# Tuning a nanobody against a DUF4286 protein

The target is a DUF4286 domain-containing protein from Xanthomonadaceae.

Target sequence: MSVVYEVNLAVDREIAVEYRDWLIAHVQEMLTLPGFTGARLMETVPDQADAAETVFCTQYELVDQAALDEYLRVHSARMRADGLSRFGDRFRSSRRVLRDLDRY

Starting nanobody, numbered sequentially along the chain: EVQLLESGGGLVQPGGSLRLSCAASGFTFRLYVMSWVRQAPGKGPEWVSAIFPLNGRTDYADSVKGRFTISRDNSKNTLYLQMNSLRAEDTAVYYCAKGYGAGNIGRLYRGQGTLVTVSS

Backbone model:
Amino acid sequence: MSVVYEVNLAVDREIAVEYRDWLIAHVQEMLTLPGFTGARLMETVPDQADAAETVFCTQYELVDQAALDEYLRVHSARMRADGLSRFGDRFRSSRRVLRDLDRY
Amino acid sequence: EVQLLESGGGLVQPGGSLRLSCAASGFTFRLYVMSWVRQAPGKGPEWVSAIFPLNGRTDYADSVKGRFTISRDNSKNTLYLQMNSLRAEDTAVYYCAKGYGAGNIGRLYRGQGTLVTVSS
């Protein structure tokens, strides 16, 4: 059963363009990892026009939960470290795992 | 609008060489993995090679390693495939594609293709 690994990235507005360029490349690197079958890169539409943060949302499709467990065990520290080394404390992240119940 | 226009295909003898080009527009070319995909008559599509943005990493299908070289020129928004030591089984329509295709070939945007025929 496939799973979706969702990462939400709240990024200081002043670095949002640089972060987006990096994130586009980063998402494509994630797709080379075992069990990753697709991704969407999205931006959250802000409630207010002059929000201090830009929020990106990446959703990675994986073939099953076991593939995600392997990613978390073997690869995730390395993949997270690249963003941390480049951007430090100028972004915040949160994560959740989703599973399709049905599709309409 | 994303546009990919392949060129450089033709008829070549076994052992020969060809260089394919792909002119890209409608997106920020330098930020995307670019791939070559091929489709032989009567067969499904096959991923051939990819080149990554920024670091220049390349990746190849086992069937073409050592014979094909992918490259890009970001200043010209152009992707290339140098094909050497061509074999009859390399006969296919070759497509330029936006994205990494090794596990995701059906989701890639691709151009109209250029025909390569390897025949005596």

All structures and binding changes here are computational predictions, and none has been checked by measurement.

## 1. R107Y

What happens when R107Y puts tyrosine in the binder's CDR3? Predicted binding is reduced, and the parent sequence stays. Arg107 forms a salt bridge with target Glu61 and a hydrogen bond to the backbone of target Thr37. The mutant cannot be placed reliably, but losing the positive charge is a plausible cause.

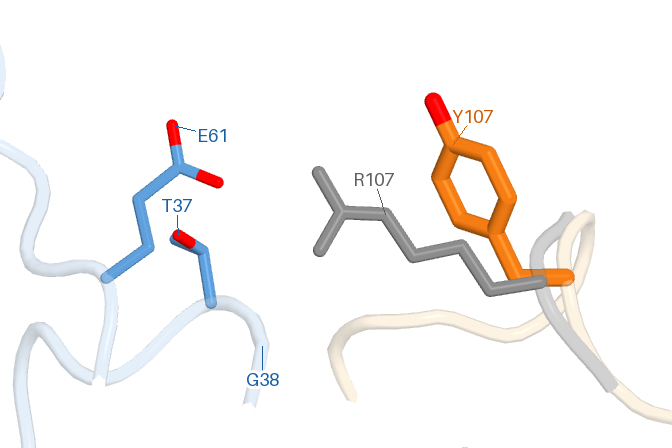
R107Y, with the old side chain gray, the new one orange, and target Thr37, Gly38 and Glu61 blue. The close-ups each come from a single predicted structure, whose polar contacts are dashed; the discussion ignores those that don't recur across predictions.

## 2. L31I

How does L31I, an exchange of isomers in CDR1, fare? Predicted affinity falls. Binder Leu31 rests against target Asp21 and Ile24, and its backbone hydrogen-bonds to target Gln28. The mutant has no dependable pose; branching closer to the backbone may fit this spot poorly.

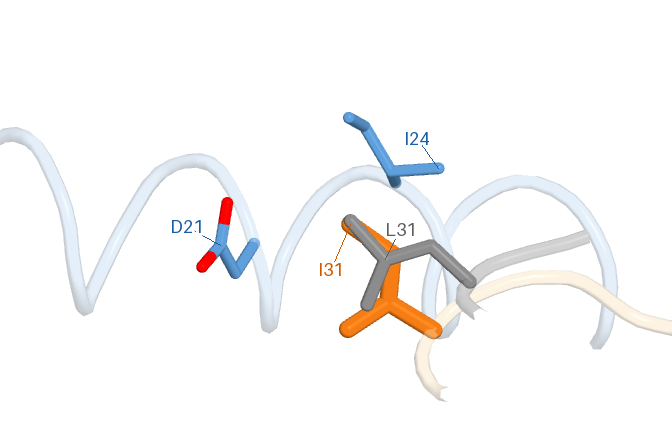
L31I beside target Asp21 and Ile24.

## 3. V33I

What does an extra carbon in CDR1 do in V33I? Predicted binding is improved, and this mutant becomes the parent sequence. Like valine, Ile33 lies against target Gln28 and hydrogen-bonds to it through the binder backbone. The larger side chain may fill the space more snugly, although binder Arg107 loses its bond to target Thr37.

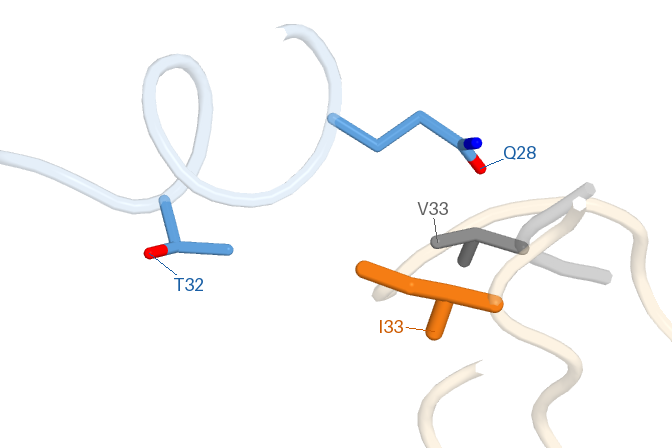
V33I beside target Gln28 and Thr32.

## 4. L31T

How does a small polar residue in CDR1 behave in L31T? Predicted affinity decreases, so leucine stays. Thr31 keeps the contact with target Asp21 and the backbone bond to target Gln28, but no longer reaches target Ile24. Threonine and isoleucine both branch at the beta carbon, which suggests that leucine's shape matters.

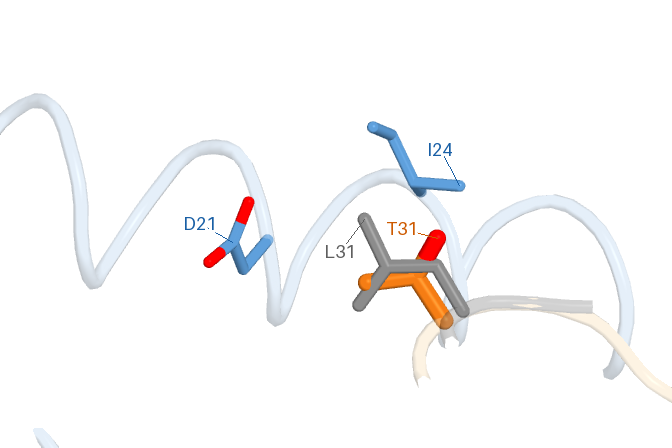
L31T beside target Asp21 and Ile24.

## 5. Y32A/P53N

What if CDR1 and CDR2 change together, in Y32A/P53N? The mutant is expected to be a weaker binder. In the parent sequence, Tyr32 covers target Ile24 and Gln28, while Pro53 meets target Ala25. Both substitutions remove nonpolar surface, but no reliable pose emerges and their effects cannot be separated.

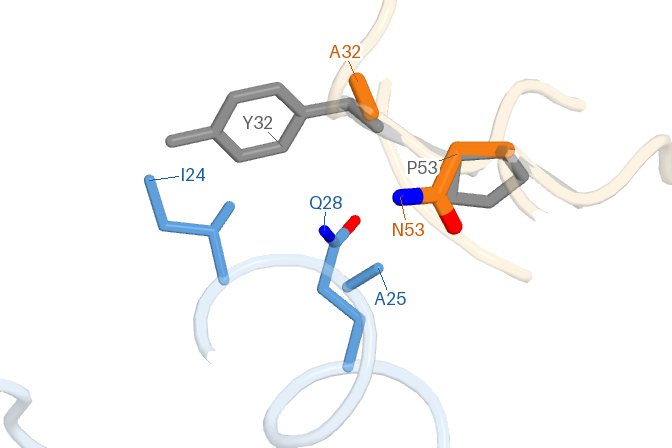
Y32A/P53N laid onto the parent's pose, with target Ile24, Ala25 and Gln28.

## 6. N55G

What follows when N55G removes a CDR2 side chain? Predicted affinity falls sharply. Asn55 has no stable contact with the target and the mutant's placement is uncertain, so contacts do not explain the result. Glycine may make the loop too flexible.

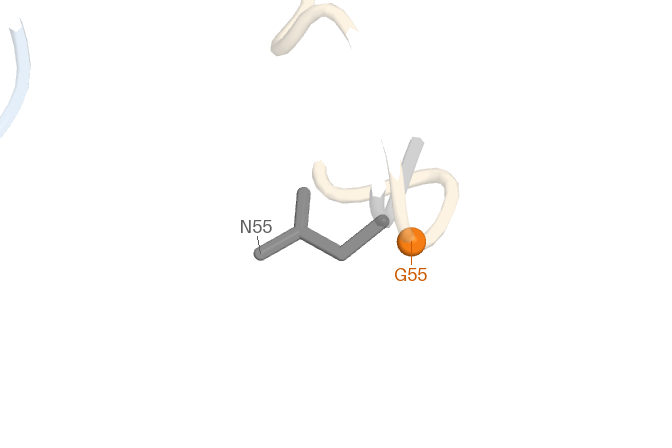
N55G laid onto the parent's pose, with no target residue near enough to draw.

## 7. G103K

How does G103K, which adds a long charged side chain to CDR3, affect binding? Predicted affinity rises, and the substitution is kept. Gly103 makes no lasting contact, whereas Lys103 lies against target Thr32 and hydrogen-bonds to the backbone of target Leu31, Leu33 and Phe36. A target helix ends here, and its exposed carbonyl oxygens probably suit lysine's ammonium group.

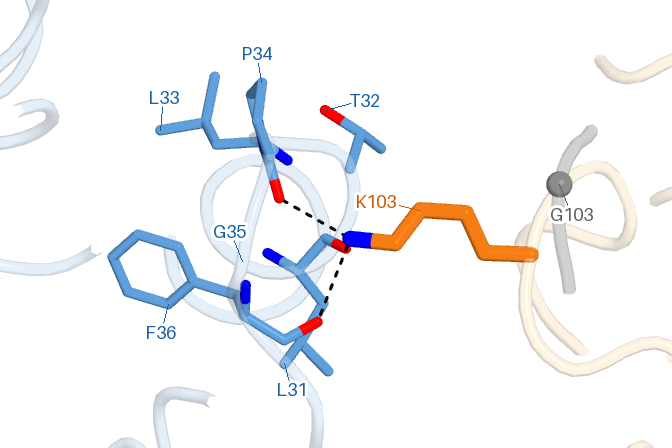
G103K with the target stretch from Leu31 to Phe36.

## 8. N55S/I105L

What comes of N55S/I105L, conservative substitutions in CDR2 and CDR3? Predicted binding is improved, and both enter the parent sequence. Neither position touches the target consistently before or after, so the contacts offer no explanation and neither substitution can take sole credit.

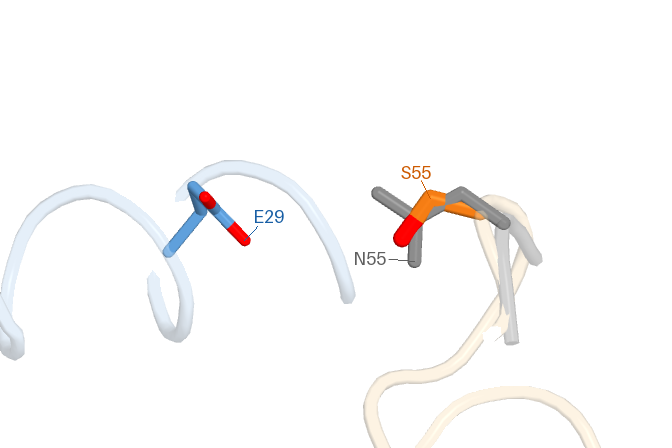
N55S beside target Glu29.

## 9. P53Y

What does an aromatic ring in CDR2 do in P53Y? Predicted binding is greatly reduced. Pro53 sits against target Ala25, while Tyr53 finds no stable partner. Binder Leu54 and Ser55 gain contacts, but binder Arg57 loses its salt bridge to target Glu29. Compact, rigid proline probably fits this part of the helix better.

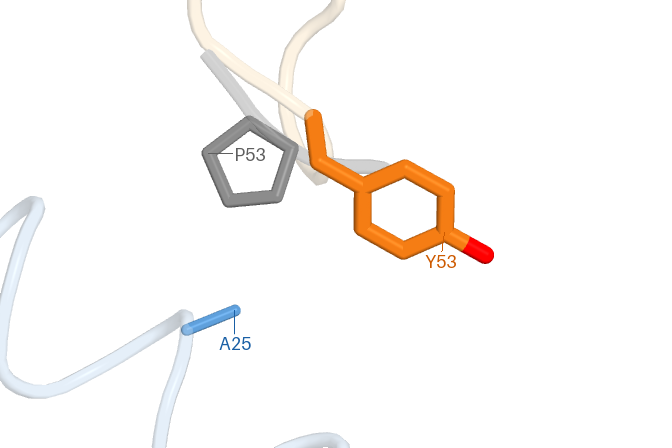
P53Y beside target Ala25.

## 10. Y100L

How does Y100L, from aromatic to aliphatic in CDR3, turn out? Predicted affinity decreases. Tyr100 leans on target Thr32, a contact that Leu100 does not maintain, perhaps because it is shorter. Binder Lys103 also trades its bond to the backbone of target Phe36 for one to the backbone of target Thr32.

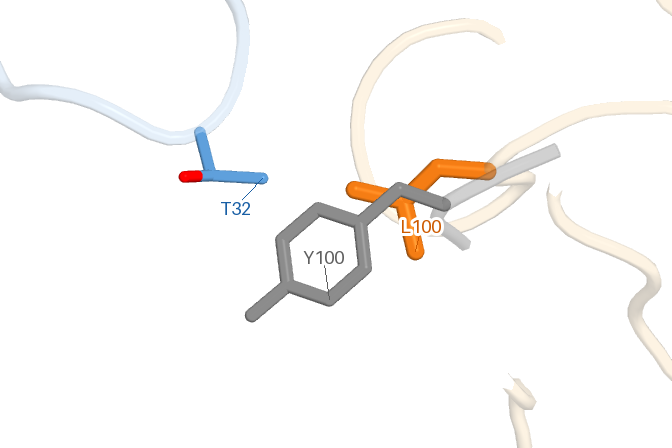
Y100L beside target Thr32.

## 11. Y32V

What happens when Y32V replaces a CDR1 ring with valine? This mutant is expected to be a much weaker binder. Tyr32 spans target Ile24 and Gln28, but Val32 only grazes Gln28, and binder Leu54 loses contact with target Trp22. The ring's broad surface seems to matter, consistent with the earlier mutant containing Y32A.

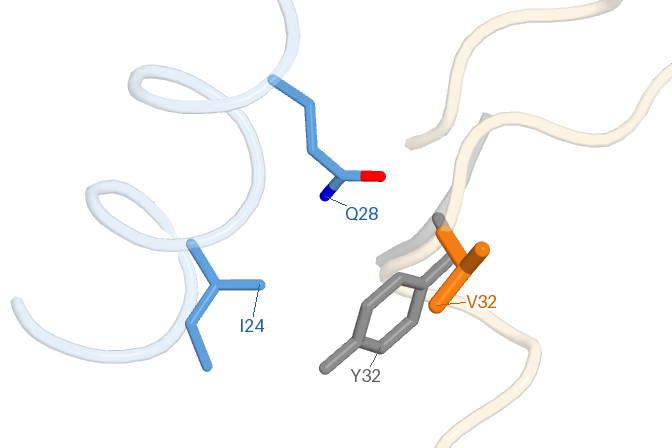
Y32V beside target Ile24 and Gln28.

## 12. I33H

How is a polar ring in CDR1 received in I33H? Predicted affinity falls steeply. Ile33 provides nonpolar contact and a backbone hydrogen bond to target Gln28, while the mutant yields no trustworthy arrangement. Histidine may be too bulky or too polar for a place that accepts valine and isoleucine.

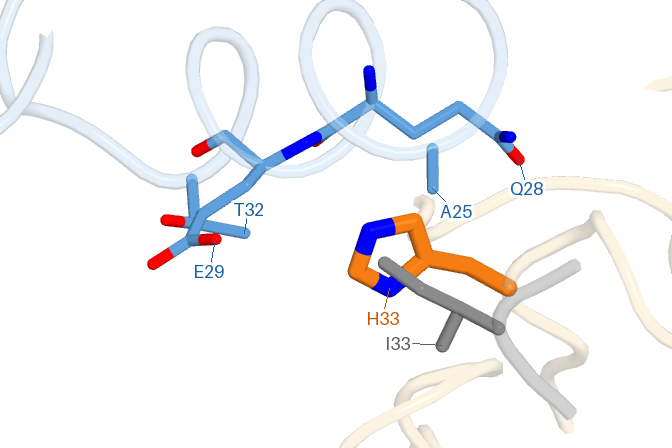
I33H with target Ala25, Gln28, Glu29 and Thr32.

## 13. F52W

What does enlarging a CDR2 ring with F52W bring? Predicted binding is strongly reduced. Phe52 rests on target Glu29 and Thr32; Trp52 keeps the Thr32 contact and hydrogen-bonds to Glu29. Although binder Arg107 regains its bond to target Thr37, binder Pro53, Leu54 and Lys103 lose their packing against target Ala25, Trp22 and Thr32, respectively. The larger ring may wedge the surfaces apart.

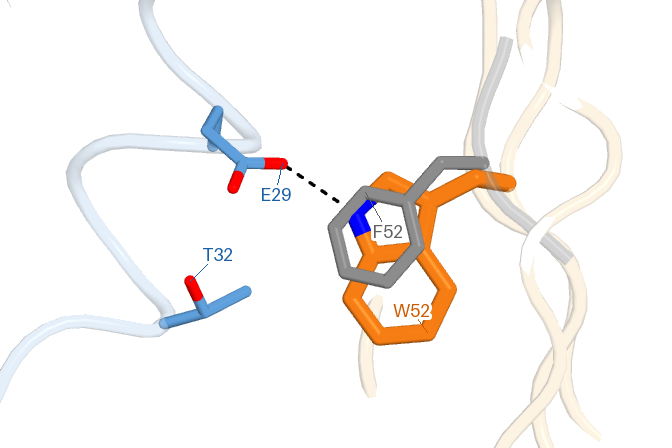
F52W beside target Glu29 and Thr32.

## 14. F52L

What does shrinking the same side chain with F52L bring? Predicted affinity increases, giving a new parent sequence. Leu52 still meets target Glu29 and Thr32. Binder Pro53 now reaches Glu29 too, and binder Leu54 adds a contact with target His26 and a backbone hydrogen bond to Glu29. The smaller residue may let CDR2 settle closer, outweighing the lost salt bridge between binder Arg57 and Glu29.

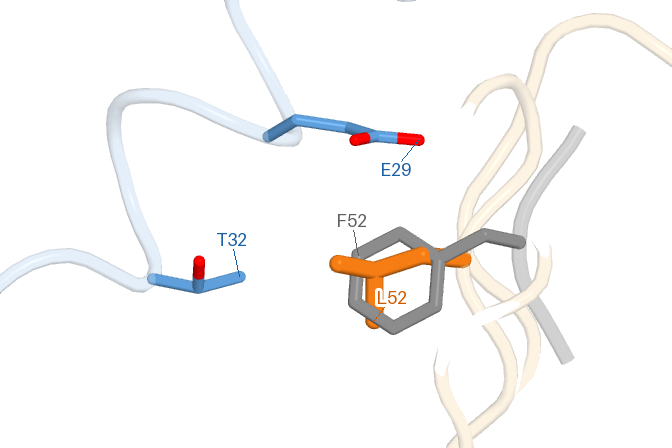
F52L beside target Glu29 and Thr32.

## 15. L54S

How does L54S, which puts a small hydroxyl side chain in CDR2, fare? Predicted affinity decreases greatly. Leu54 lies across target Trp22, Ala25, His26 and Glu29, whereas Ser54 holds none of these contacts. Its neighbors also let go of Glu29: Pro53 loses its packing and Ser55 the hydrogen bonds it has in the parent sequence. Leucine appears to anchor the loop.

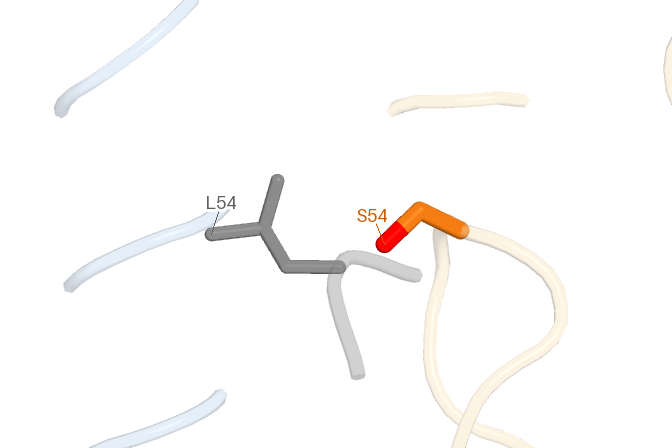
L54S, with the parent binder laid onto the mutant's pose and no target residue near enough to draw.

## 16. L54R

What about a long, charged residue there, in L54R? Predicted binding is reduced, and leucine stays. Arg54 touches target Ala25 and forms salt bridges with target Glu29 and Asp82, but gives up target Trp22 and His26 and approaches the like charge of target Arg86. The new ion pairs apparently cannot repay the lost packing and possible repulsion.

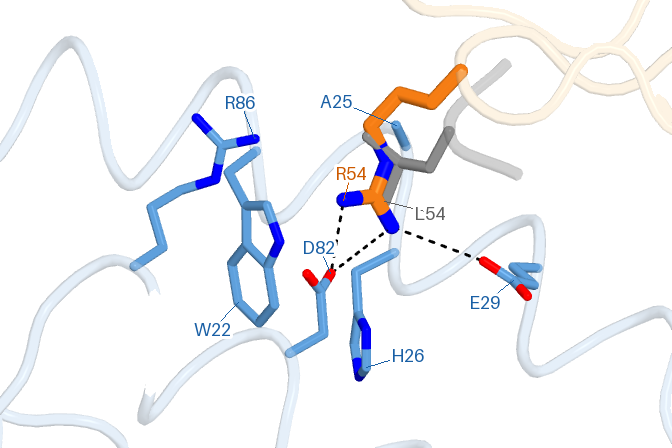
L54R with target Trp22, Ala25, His26, Glu29, Asp82 and Arg86.

## 17. I33N

What does an amide in CDR1 do in I33N? The mutant is expected to bind much more weakly. Asn33 still touches target Gln28 and bonds to its backbone, but the hydrogen bonds from the binder's backbone at positions 31 and 33 to Gln28 disappear. Together with I33H, this suggests that position 33 needs a nonpolar side chain.

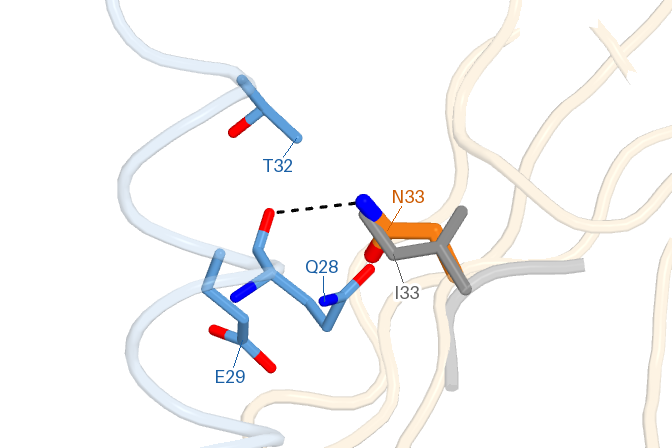
I33N with target Gln28, Glu29 and Thr32.

## 18. S55N

What happens when S55N restores the original CDR2 residue? Predicted affinity falls, so serine is kept. Ser55 hydrogen-bonds to target Glu29 through both backbone and side chain, whereas Asn55 merely brushes it. Binder Leu52, Pro53 and Leu54 also lose some packing. This isolates a benefit of serine in the current parent sequence, perhaps because its short hydroxyl side chain fits close to the helix.

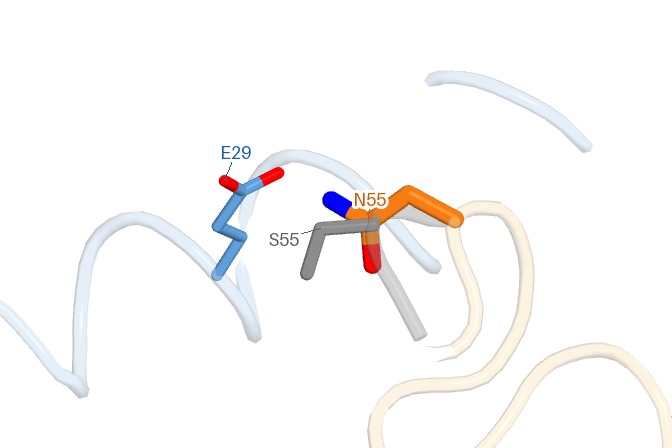
S55N beside target Glu29.

## What this target wants from a binder

The best design comes from mutant 14 and carries V33I/F52L/N55S/G103K/I105L. It is expected to be a much stronger binder than the starting nanobody, and its interface is modelled with confidence.

Final sequence: EVQLLESGGGLVQPGGSLRLSCAASGFTFRLYIMSWVRQAPGKGPEWVSAILPLSGRTDYADSVKGRFTISRDNSKNTLYLQMNSLRAEDTAVYYCAKGYGAKNLGRLYRGQGTLVTVSS

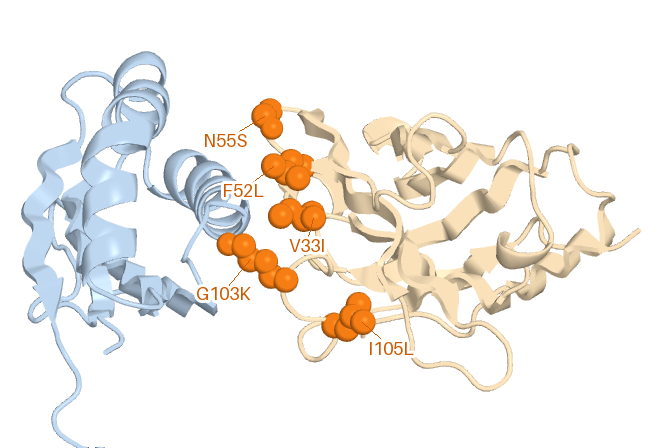
The final complex, with the target pale blue, the binder pale orange and the side chains that differ from the start as orange spheres.

The predictions favor closely fitted side chains along the target helix from Asp21 to Thr32. In CDR1, that means leucine at 31, tyrosine at 32 and isoleucine at 33, with the binder backbone bonded to target Gln28. In CDR2, it means leucine at 52, proline at 53, an anchoring leucine at 54 and serine at 55, all gathered around target Glu29.

In CDR3, they favor Tyr100 against target Thr32, with positively charged Lys103 and Arg107 bonding to the target backbone at and beyond the helix's end. Binder Arg30 pairs with target Asp21 and binder Arg57 bonds to target Thr32, though neither position is varied, and any contribution from binder Leu105 remains unresolved.

The predictions disfavor beta-branched residues at binder position 31, smaller side chains at 32 or 100, polar ones at 33 or 54, bulky rings at 52 or 53, glycine at 55 and tyrosine at 107. In these mutants, a new hydrogen bond or salt bridge does not make up for disturbed packing nearby.